# Side-chain swaps in a minibinder against a MarR-family regulator

A binder that settles on a surface of mixed chemistry has to bury nonpolar side chains while finding partners for the polar and charged groups it takes out of water. The site examined here posed that problem: it was largely helical, with aromatic rings close to glutamines, lysines and arginines. It belonged to a bacterial DNA-binding transcriptional regulator of the MarR family.

Target sequence: MTVVLYSTILYSMEVEEIKTYGGFLISQIKQLQGRAFEKMLKESGIDAFNGAQGRILYVLWERESLTISEIGHLTSLAKTTLTGMLDRMEESGLVERTADKKNRRQVIISITDKARRYKEEYDSVSERMNELFYKGFKKEEVDVFEDMLRHIIGNLEE

Starting minibinder, 87 residues: SDERLDQAMELFADRLEEFAEENGEELGLSEEQIFSFARIVFQSAIDAVRAGGEEEELQEIYEDLALFLPGVATFEEFLATAKKAAQ

A model of the two together, with the target as the first chain:
């Protein structure tokens, strides 16, 4: 698996004469952004959840409840990763599980009052991260960059 | 700390050098870029452990190492190293 992906992404010899670093750079950005965000959470006094759990809370704060499948789609987290994280978040009192009244085979994940209290602080941290991420860019440059990222996402989802 | 990260990086230094020698030119990556990437990923793992992250979170971090630097470390080695470096 890894060797095939590596060869396809980095050794795209069928795309001759062009060496690109986008995938490598995106991976570096992902790692560095995650580390900076963890630091900002700690600086803001948020010790109730880590950055990865915050990604899940983020989609839940904007919605009252979601199925596990919907959370996986919105966060792009693998199901095995997501279920383990939700178990720990439930143990910590951040989320609750209930049966879906409309589809009893579905489990509904709902945000708790404990987690809801962090929304404003989390939004402040998210704003700080955005300012760091785009430091030195003009609005127009950000718009173009994000459009290109959406295009790439579209290519990868097919 | 930097000292803990340096100790972690030393465990894989020979493998990183070998990877860079065998693959660097074809990938368009210098040895410095390969080491820098590995440092970033290992530091991310250490930070995640300190923030209460478990195996699932570390697997997401490790996937980038496995993708771009295959063969440098197994997940078991990566996890054990990050936990030791985190305390």
């Amino acid at each position: 698996m890894t060797v095939v992906l590596y060869s396809t992404i980095l050794y795209s010899m069928e795309v001759e004469e062009i060496k690109t670093y986008g995938g490598f750079l995106i991976s570096q950005i992902k790692q560095l952004q995650g580390r900076a965000f963890e630091k900002m959470l700690k600086e803001s006094g948020i010790d109730a959840f880590n950055g990865a759990q915050g990604r899940i809370l983020y989609v839940l704060w904007e919605r009252e409840s979601l199925t596990i499948s919907e959370i996986g789609h919105l966060t792009s987290l693998a199901k095995t990763t997501l279920t383990g994280m939700l178990d720990r978040m439930e143990e910590s009192g951040l989320v609750e599980r209930t049966a879906d009244k409309k589809n009893r085979r579905q489990v509904i994940i709902s945000i708790t009052d404990k987690a809801r209290r962090y929304k404003e602080e989390y939004d402040s941290v998210s704003e700080r991260m955005n300012e760091l991420f785009y430091k030195g860019f003009k609005k127009e440059e950000v718009d173009v960059f994000e459009d290109m990222l959406r295009h790439i996402i579209g290519n990868l989802e097919e | 700390s930097d000292e803990r990260l340096d100790q972690a990086m030393e465990l894989f230094a020979d493998r990183l050098e070998e990877f860079a020698e065998e693959n660097g030119e074809e990938l368009g990556l210098s040895e410095e870029q390969i080491f820098s990437f590995a440092r970033i990923v290992f530091q991310s793992a250490i930070d995640a452990v300190r923030a209460g992250g478990e195996e699932e979170e570390l697997q997401e971090i490790y996937e980038d190492l496995a993708l771009f630097l295959p063969g440098v470390a197994t997940f078991e080695e990566f996890l054990a190293t990050a936990k030791k470096a985190a305390q």

All structures and outcomes below were computed, and none was measured. Each variant carried two swaps in the binder and was compared with the parent, meaning the best design up to that point.

## Helix 2 and its flanking loops

One variant combined Ala51 to Met, in helix 2, with Gly53 to Ala, in the following loop. Ala51 had grazed target Glu38, Lys42 and Asn50, and Gly53 had just reached that same asparagine. The variant scored below the parent and gave no reliable model of the complex. Methionine may have crowded this polar edge, but the two swaps could not be judged separately.

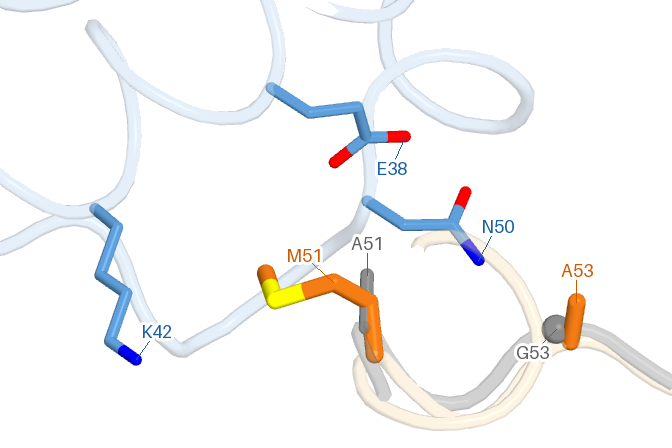
Ala51 to Met and Gly53 to Ala near target Glu38, Lys42 and Asn50, with old side chains in gray, new ones in orange and target residues in blue. Each close-up shows one of several predicted models, with close polar atoms joined by dashes; some don't hold up in repeat predictions, and the text doesn't count them.

Gln43 to Asn was paired with Ala66 to Ser. Gln43, in helix 2, had rested against target Arg35, whereas Ala66, in helix 3, had no lasting contact. This variant also scored below the parent. Asn43 still lay against the arginine, Ser66 stayed off the target, and binder Glu57 gained packing on target Met85. The contacts did not explain the drop, although both new residues favor helices less than those they replaced.

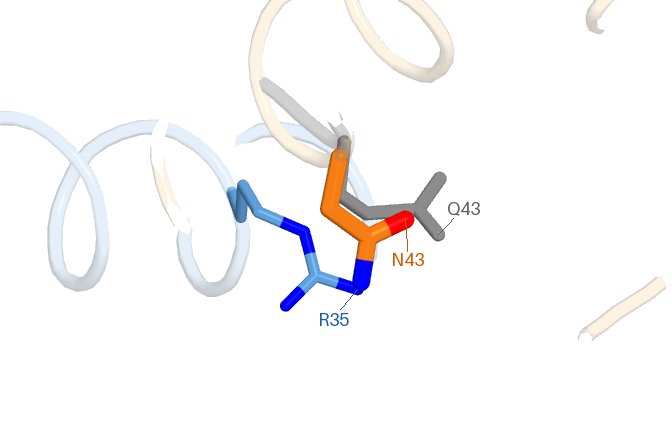
Gln43 to Asn beside target Arg35.

Leu29 to Ala shortened a loop residue that had nestled against target Tyr21 and Phe24. It came with Leu67 to Phe, at a helix 3 position with no persistent target contact. The result scored far below the parent, and its placement on the target was uncertain. A methyl group probably covered the aromatic rings poorly, though the bulkier Phe67 could also have disturbed the binder's fold.

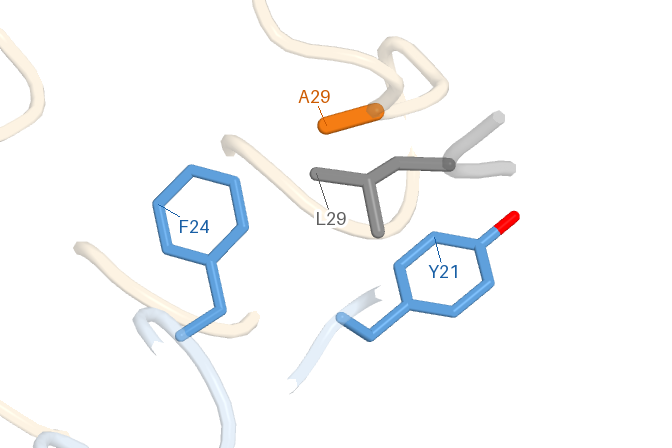
Leu29 to Ala beside target Tyr21 and Phe24.

## The central helix contacts and the aromatic patch

Phe19 to Asp, in helix 1, accompanied Asp64 to Asn, in helix 3. Phe19 had made no regular contact, but Asp64 had hydrogen-bonded to target Ser27 and Gln31, packed against the serine and formed a salt bridge with target Lys30. The pair scored below the parent. Asn64 only brushed those residues, and Asp19 remained off the interface. Backbone-mediated hydrogen bonds also vanished between binder Glu25, Ser44 and Glu60 and target Lys19, Gln31 and Lys30, respectively. Loss of the charge at 64 was a plausible cause, as was a fold weakened by Asp19.

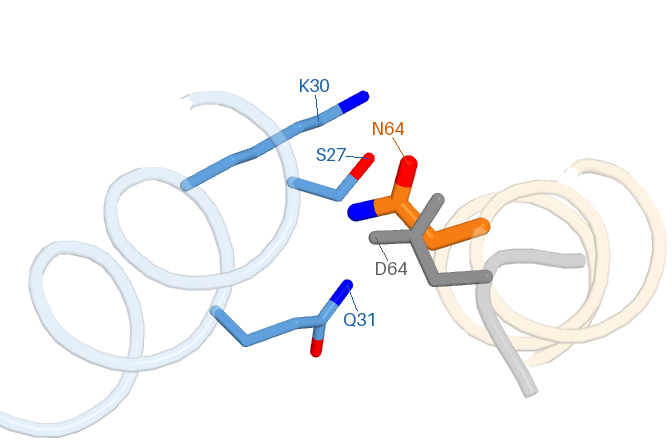
Asp64 to Asn among target Ser27, Lys30 and Gln31.

Leu29 to Ile reshaped the side chain lying on target Tyr21 and Phe24, while Asp47 to Asn neutralized the helix 2 partner in a salt bridge with target Arg35. Together they scored far below the parent, with no dependable binding arrangement. Isoleucine branches closer to the backbone and may have fitted the rings less well, and an amide could not reproduce the ion pair.

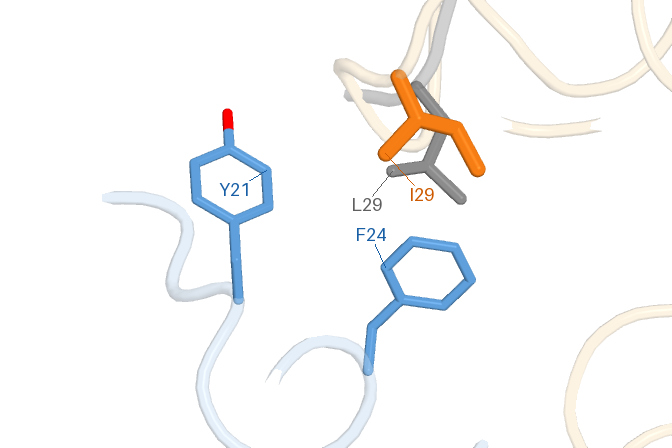
Leu29 to Ile next to target Tyr21 and Phe24.

Another variant joined Asp64 to Ser with Phe68 to Leu, a turn apart in helix 3. Asp64 had engaged target Ser27, Lys30 and Gln31, and Phe68 had covered target Gly23, Phe24 and Ser27. It scored far below the parent and could not be placed with confidence. Removing a charge and a flat ring from adjoining contacts probably left this stretch poorly matched.

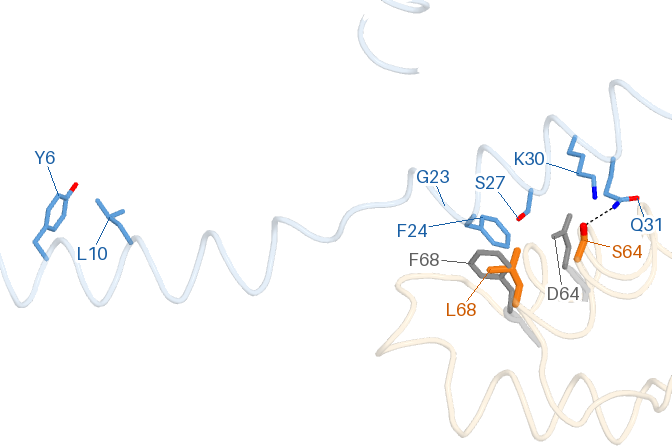
Phe68 to Leu and Asp64 to Ser, with target residues including Gly23, Phe24, Ser27, Lys30 and Gln31.

## The site around target Arg88

Glu54 to Arg and Glu57 to Ile altered the loop before helix 3 and the helix itself. Glu54 had leaned on target Arg88, and Glu57 had formed a salt bridge with it and a hydrogen bond to target Asn50. The variant scored far below the parent, leaving no trustworthy complex to inspect. Electrostatics offered a likely reason, since a positive charge had been introduced near the arginine just as a negative partner was removed.

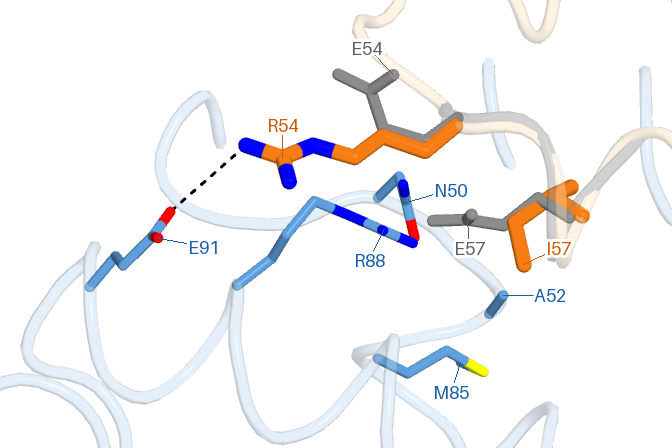
Glu57 to Ile and Glu54 to Arg near target Asn50, Met85 and Arg88.

## The end of helix 1 and the face of helix 2

Leu27 to His changed a helix 1 residue that had only skimmed target Tyr21. Its companion, Phe37 to Asn, changed a helix 2 ring seated on target Phe24, Ser27 and Gln28. This combination scored far below the parent, and no convincing pose emerged. Exchanging the large ring for a small amide seemed the likelier cause, given its more extensive contact.

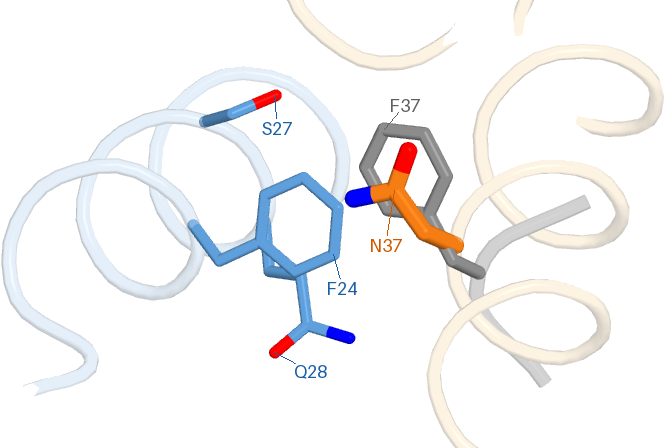
Phe37 to Asn opposite target Phe24, Ser27 and Gln28.

Leu29 to Arg was tried with Ile40 to Val. Leu29 had lain on target Tyr21 and Phe24, and Ile40, in helix 2, on target Gln31 and Leu32. Again the variant scored far below the parent, with its position unresolved. A charged group may have been costly to bury at the aromatic patch, and the shorter valine may have left a gap.

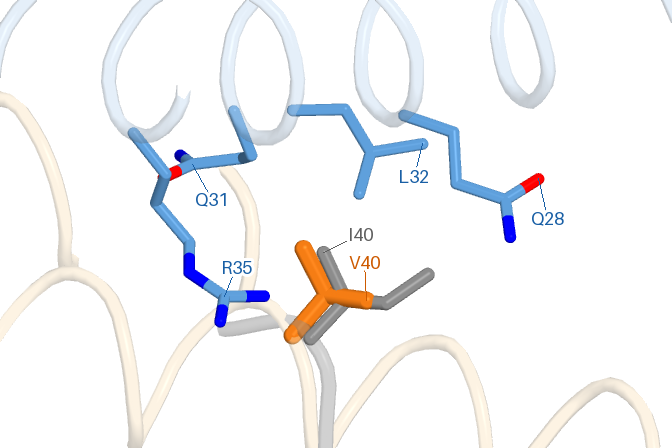
Ile40 to Val near target Gln28, Gln31, Leu32 and Arg35.

Ile40 to Val, at the same contact with target Gln31 and Leu32, was also combined with Asn23 to Asp, at a helix 1 position that had stayed clear of the target. This too scored far below the parent and lacked a credible pose. Two large drops sharing Val40 suggested that even one methyl group mattered here, although the swap was never tested alone.

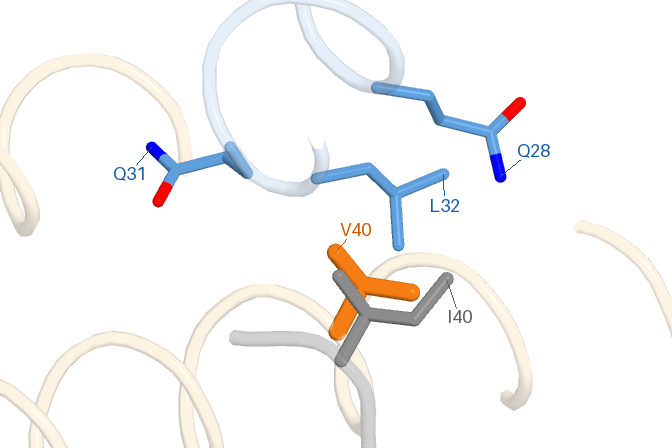
Ile40 to Val facing target Gln28, Gln31 and Leu32.

Leu27 to Met and Gln43 to Ala acted on the marginal contact with target Tyr21 and the packing against target Arg35, respectively. The variant scored above the parent and replaced it. Met27 still only grazed the tyrosine and Ala43 still met the arginine, so the contacts offered no explanation. Alanine may have steadied helix 2, which would fit the earlier drop with the poorer helix former Asn43, but Met27 could equally have contributed.

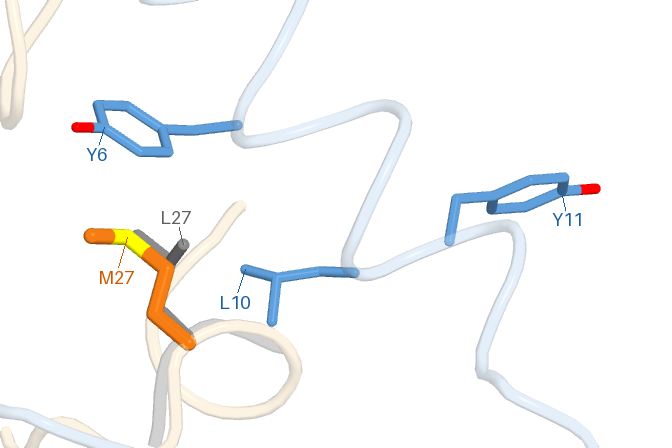
Leu27 to Met, shown with target Tyr6, Leu10 and Tyr11.

On this new parent, Glu26 to Trp was paired with Ile40 to Ser. Glu26, in helix 1, had lightly touched target Tyr11 and Lys19, while Ile40 had packed against target Gln31 and Leu32. The variant scored far below the parent and had no well-defined pose. The effect of tryptophan was unknown, but the result fitted a need for nonpolar bulk at position 40.

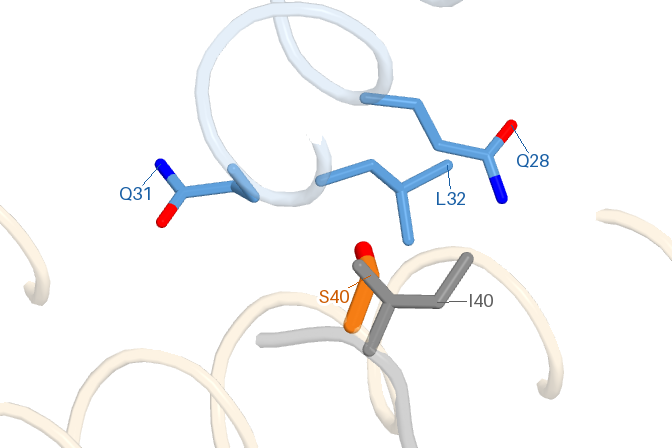
Ile40 to Ser near target Gln28, Gln31 and Leu32.

Phe37 to Leu and Asp47 to Ser both lay in helix 2. The ring had sat on target Phe24, Ser27 and Gln28, and the aspartate had packed and paired charges with target Arg35. Scoring far below the parent, the variant yielded no reliable complex. Nonpolar character alone may have been insufficient at 37, or the missing salt bridge may have accounted for the loss.

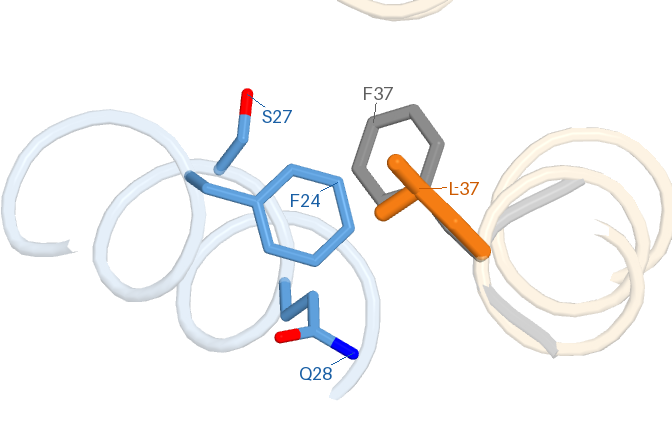
Phe37 to Leu with target Phe24, Ser27 and Gln28, the variant being overlaid on the parent's pose.

## The loop before helix 3 and nearby acidic residues

Gly53 to Tyr added a side chain where the loop had scarcely reached target Asn50. Alongside it, Glu56 to Asp shortened a helix 3 residue that had packed on target Thr81 and formed a salt bridge with target Arg88. The variant scored above the parent and was carried forward.

Tyr53 packed against target Glu38, Asn50 and Ala52, and hydrogen-bonded to Glu38 and the Ala52 backbone. Asp56 kept the salt bridge but not the threonine contact. Binder Glu60 gained a hydrogen bond to target Thr81, while binder Ser44 lost its bond to the target Gln31 backbone. Tyrosine plausibly suited this polar edge by offering both a ring and a hydroxyl, neither of which the earlier Ala53 had, although its effect was not separated from that of Asp56.

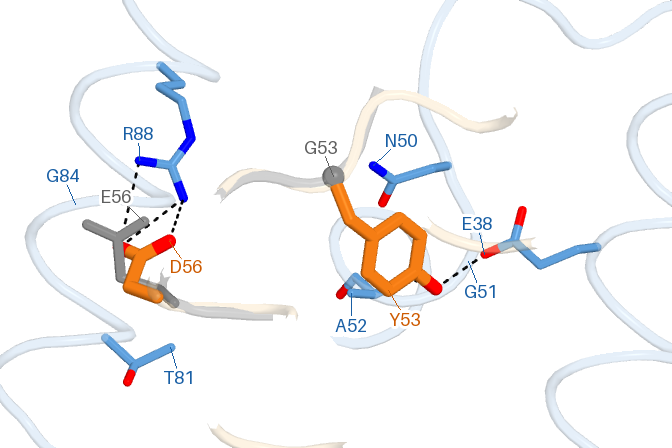
Glu56 to Asp and Gly53 to Tyr among target Glu38, Asn50, Ala52, Thr81 and Arg88.

Asp47 to Tyr and Asp64 to Asn replaced the partner of target Arg35 and the residue linking target Ser27, Lys30 and Gln31. This variant scored far below the parent, and its docking was uncertain. Neither new side chain could form a salt bridge, and the drop agreed with every earlier variant that had removed either aspartate.

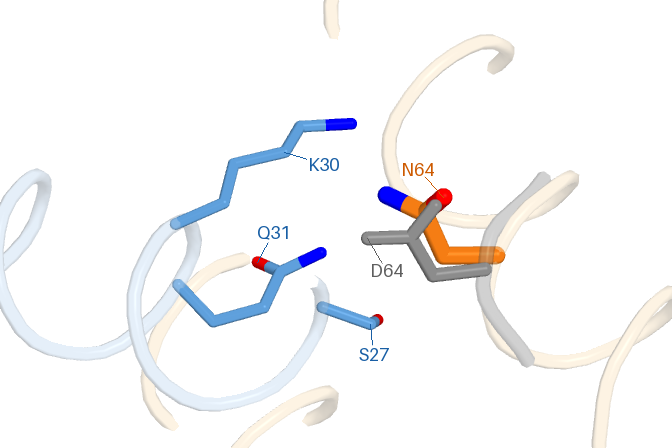
Asp64 to Asn with target Ser27, Lys30 and Gln31, the variant being superposed on the parent's pose.

## The region of target Lys19 to Ser27

Glu25 to Asn was combined with Phe68 to Trp. In this parent, Glu25 of helix 1 had made only slight contact with target Lys19, and Phe68 had covered target Gly23, Phe24 and Ser27. The pair scored above the parent and was kept.

Asn25 made a backbone hydrogen bond with Lys19. Trp68 packed on Gly23 and Phe24 and hydrogen-bonded to Ser27. Elsewhere, binder Ser44 regained its bond to the target Gln31 backbone, and binder Ala51 made a backbone hydrogen bond with target Asn50. Binder Asp56 now packed on target Thr81, whose bond to binder Glu60 disappeared. The indole may have helped by laying a broad face over the glycine while supplying a hydrogen-bond donor, which neither phenylalanine nor leucine could do. Asn25 may also have played a part.

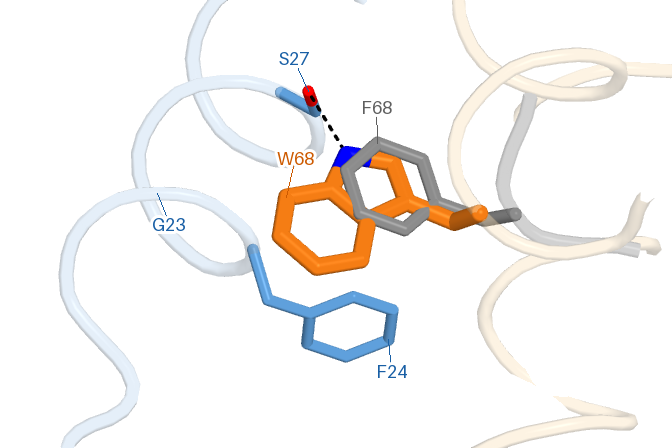
Phe68 to Trp over target Gly23, Phe24 and Ser27.

Asn25 to Leu changed the residue bonded to target Lys19, and Leu67 to Val changed one that had just brushed target Ser27. The variant scored about level with the parent, which was retained. Leu25 only grazed the lysine, and Val67 had no lasting contact. Neither the hydrogen bond at 25 nor the light touch at 67 therefore appeared essential.

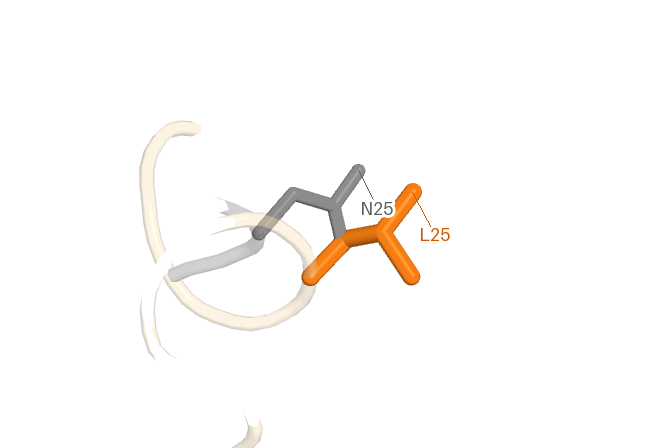
Asn25 to Leu, with no target residue near enough to be drawn.

## The complete interface

The best design carried Glu25 to Asn, Leu27 to Met, Gln43 to Ala, Gly53 to Tyr, Glu56 to Asp and Phe68 to Trp. It scored far above the starting design, and its interface was predicted with confidence.

Final sequence: SDERLDQAMELFADRLEEFAEENGNEMGLSEEQIFSFARIVFASAIDAVRAGYEEDELQEIYEDLALWLPGVATFEEFLATAKKAAQ

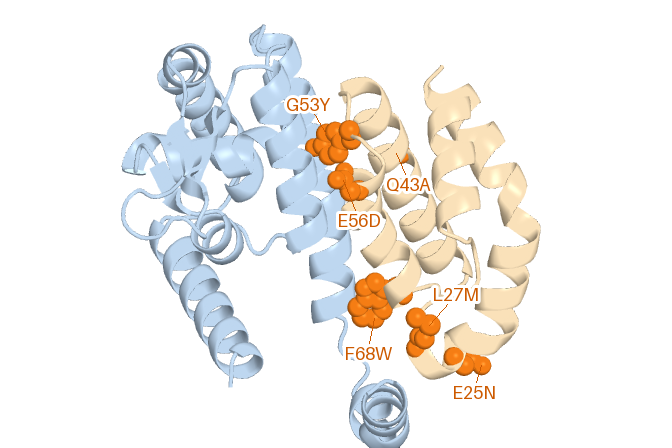
The final complex, with the target in pale blue, the binder in pale orange and side chains that differ from the start as orange spheres.

Because the swaps came in pairs, preferences at single positions remained inferences. The predictions favored a closely fitted nonpolar core, with binder Leu29 on target Tyr21 and Phe24, binder Phe37 on target Phe24, Ser27 and Gln28, and binder Ile40 on target Gln31 and Leu32. Around it they favored acidic side chains: binder Asp47 for target Arg35, Asp64 for target Lys30 and its polar neighbors, and Asp56 and Glu57 for target Arg88. Binder Val41, Ser44 and Ile61, never varied, also met target Gln31.

At the edges, the predictions favored aromatic residues able to hydrogen-bond, namely binder Tyr53 by target Glu38 and Ala52 and binder Trp68 by target Gly23 and Ser27. Alanine sufficed at binder position 43, and position 25 appeared tolerant. The changes to avoid, on this computed evidence, were shrinking or reshaping the core side chains, making them polar, neutralizing the salt-bridging acids and placing positive charge beside target Arg88.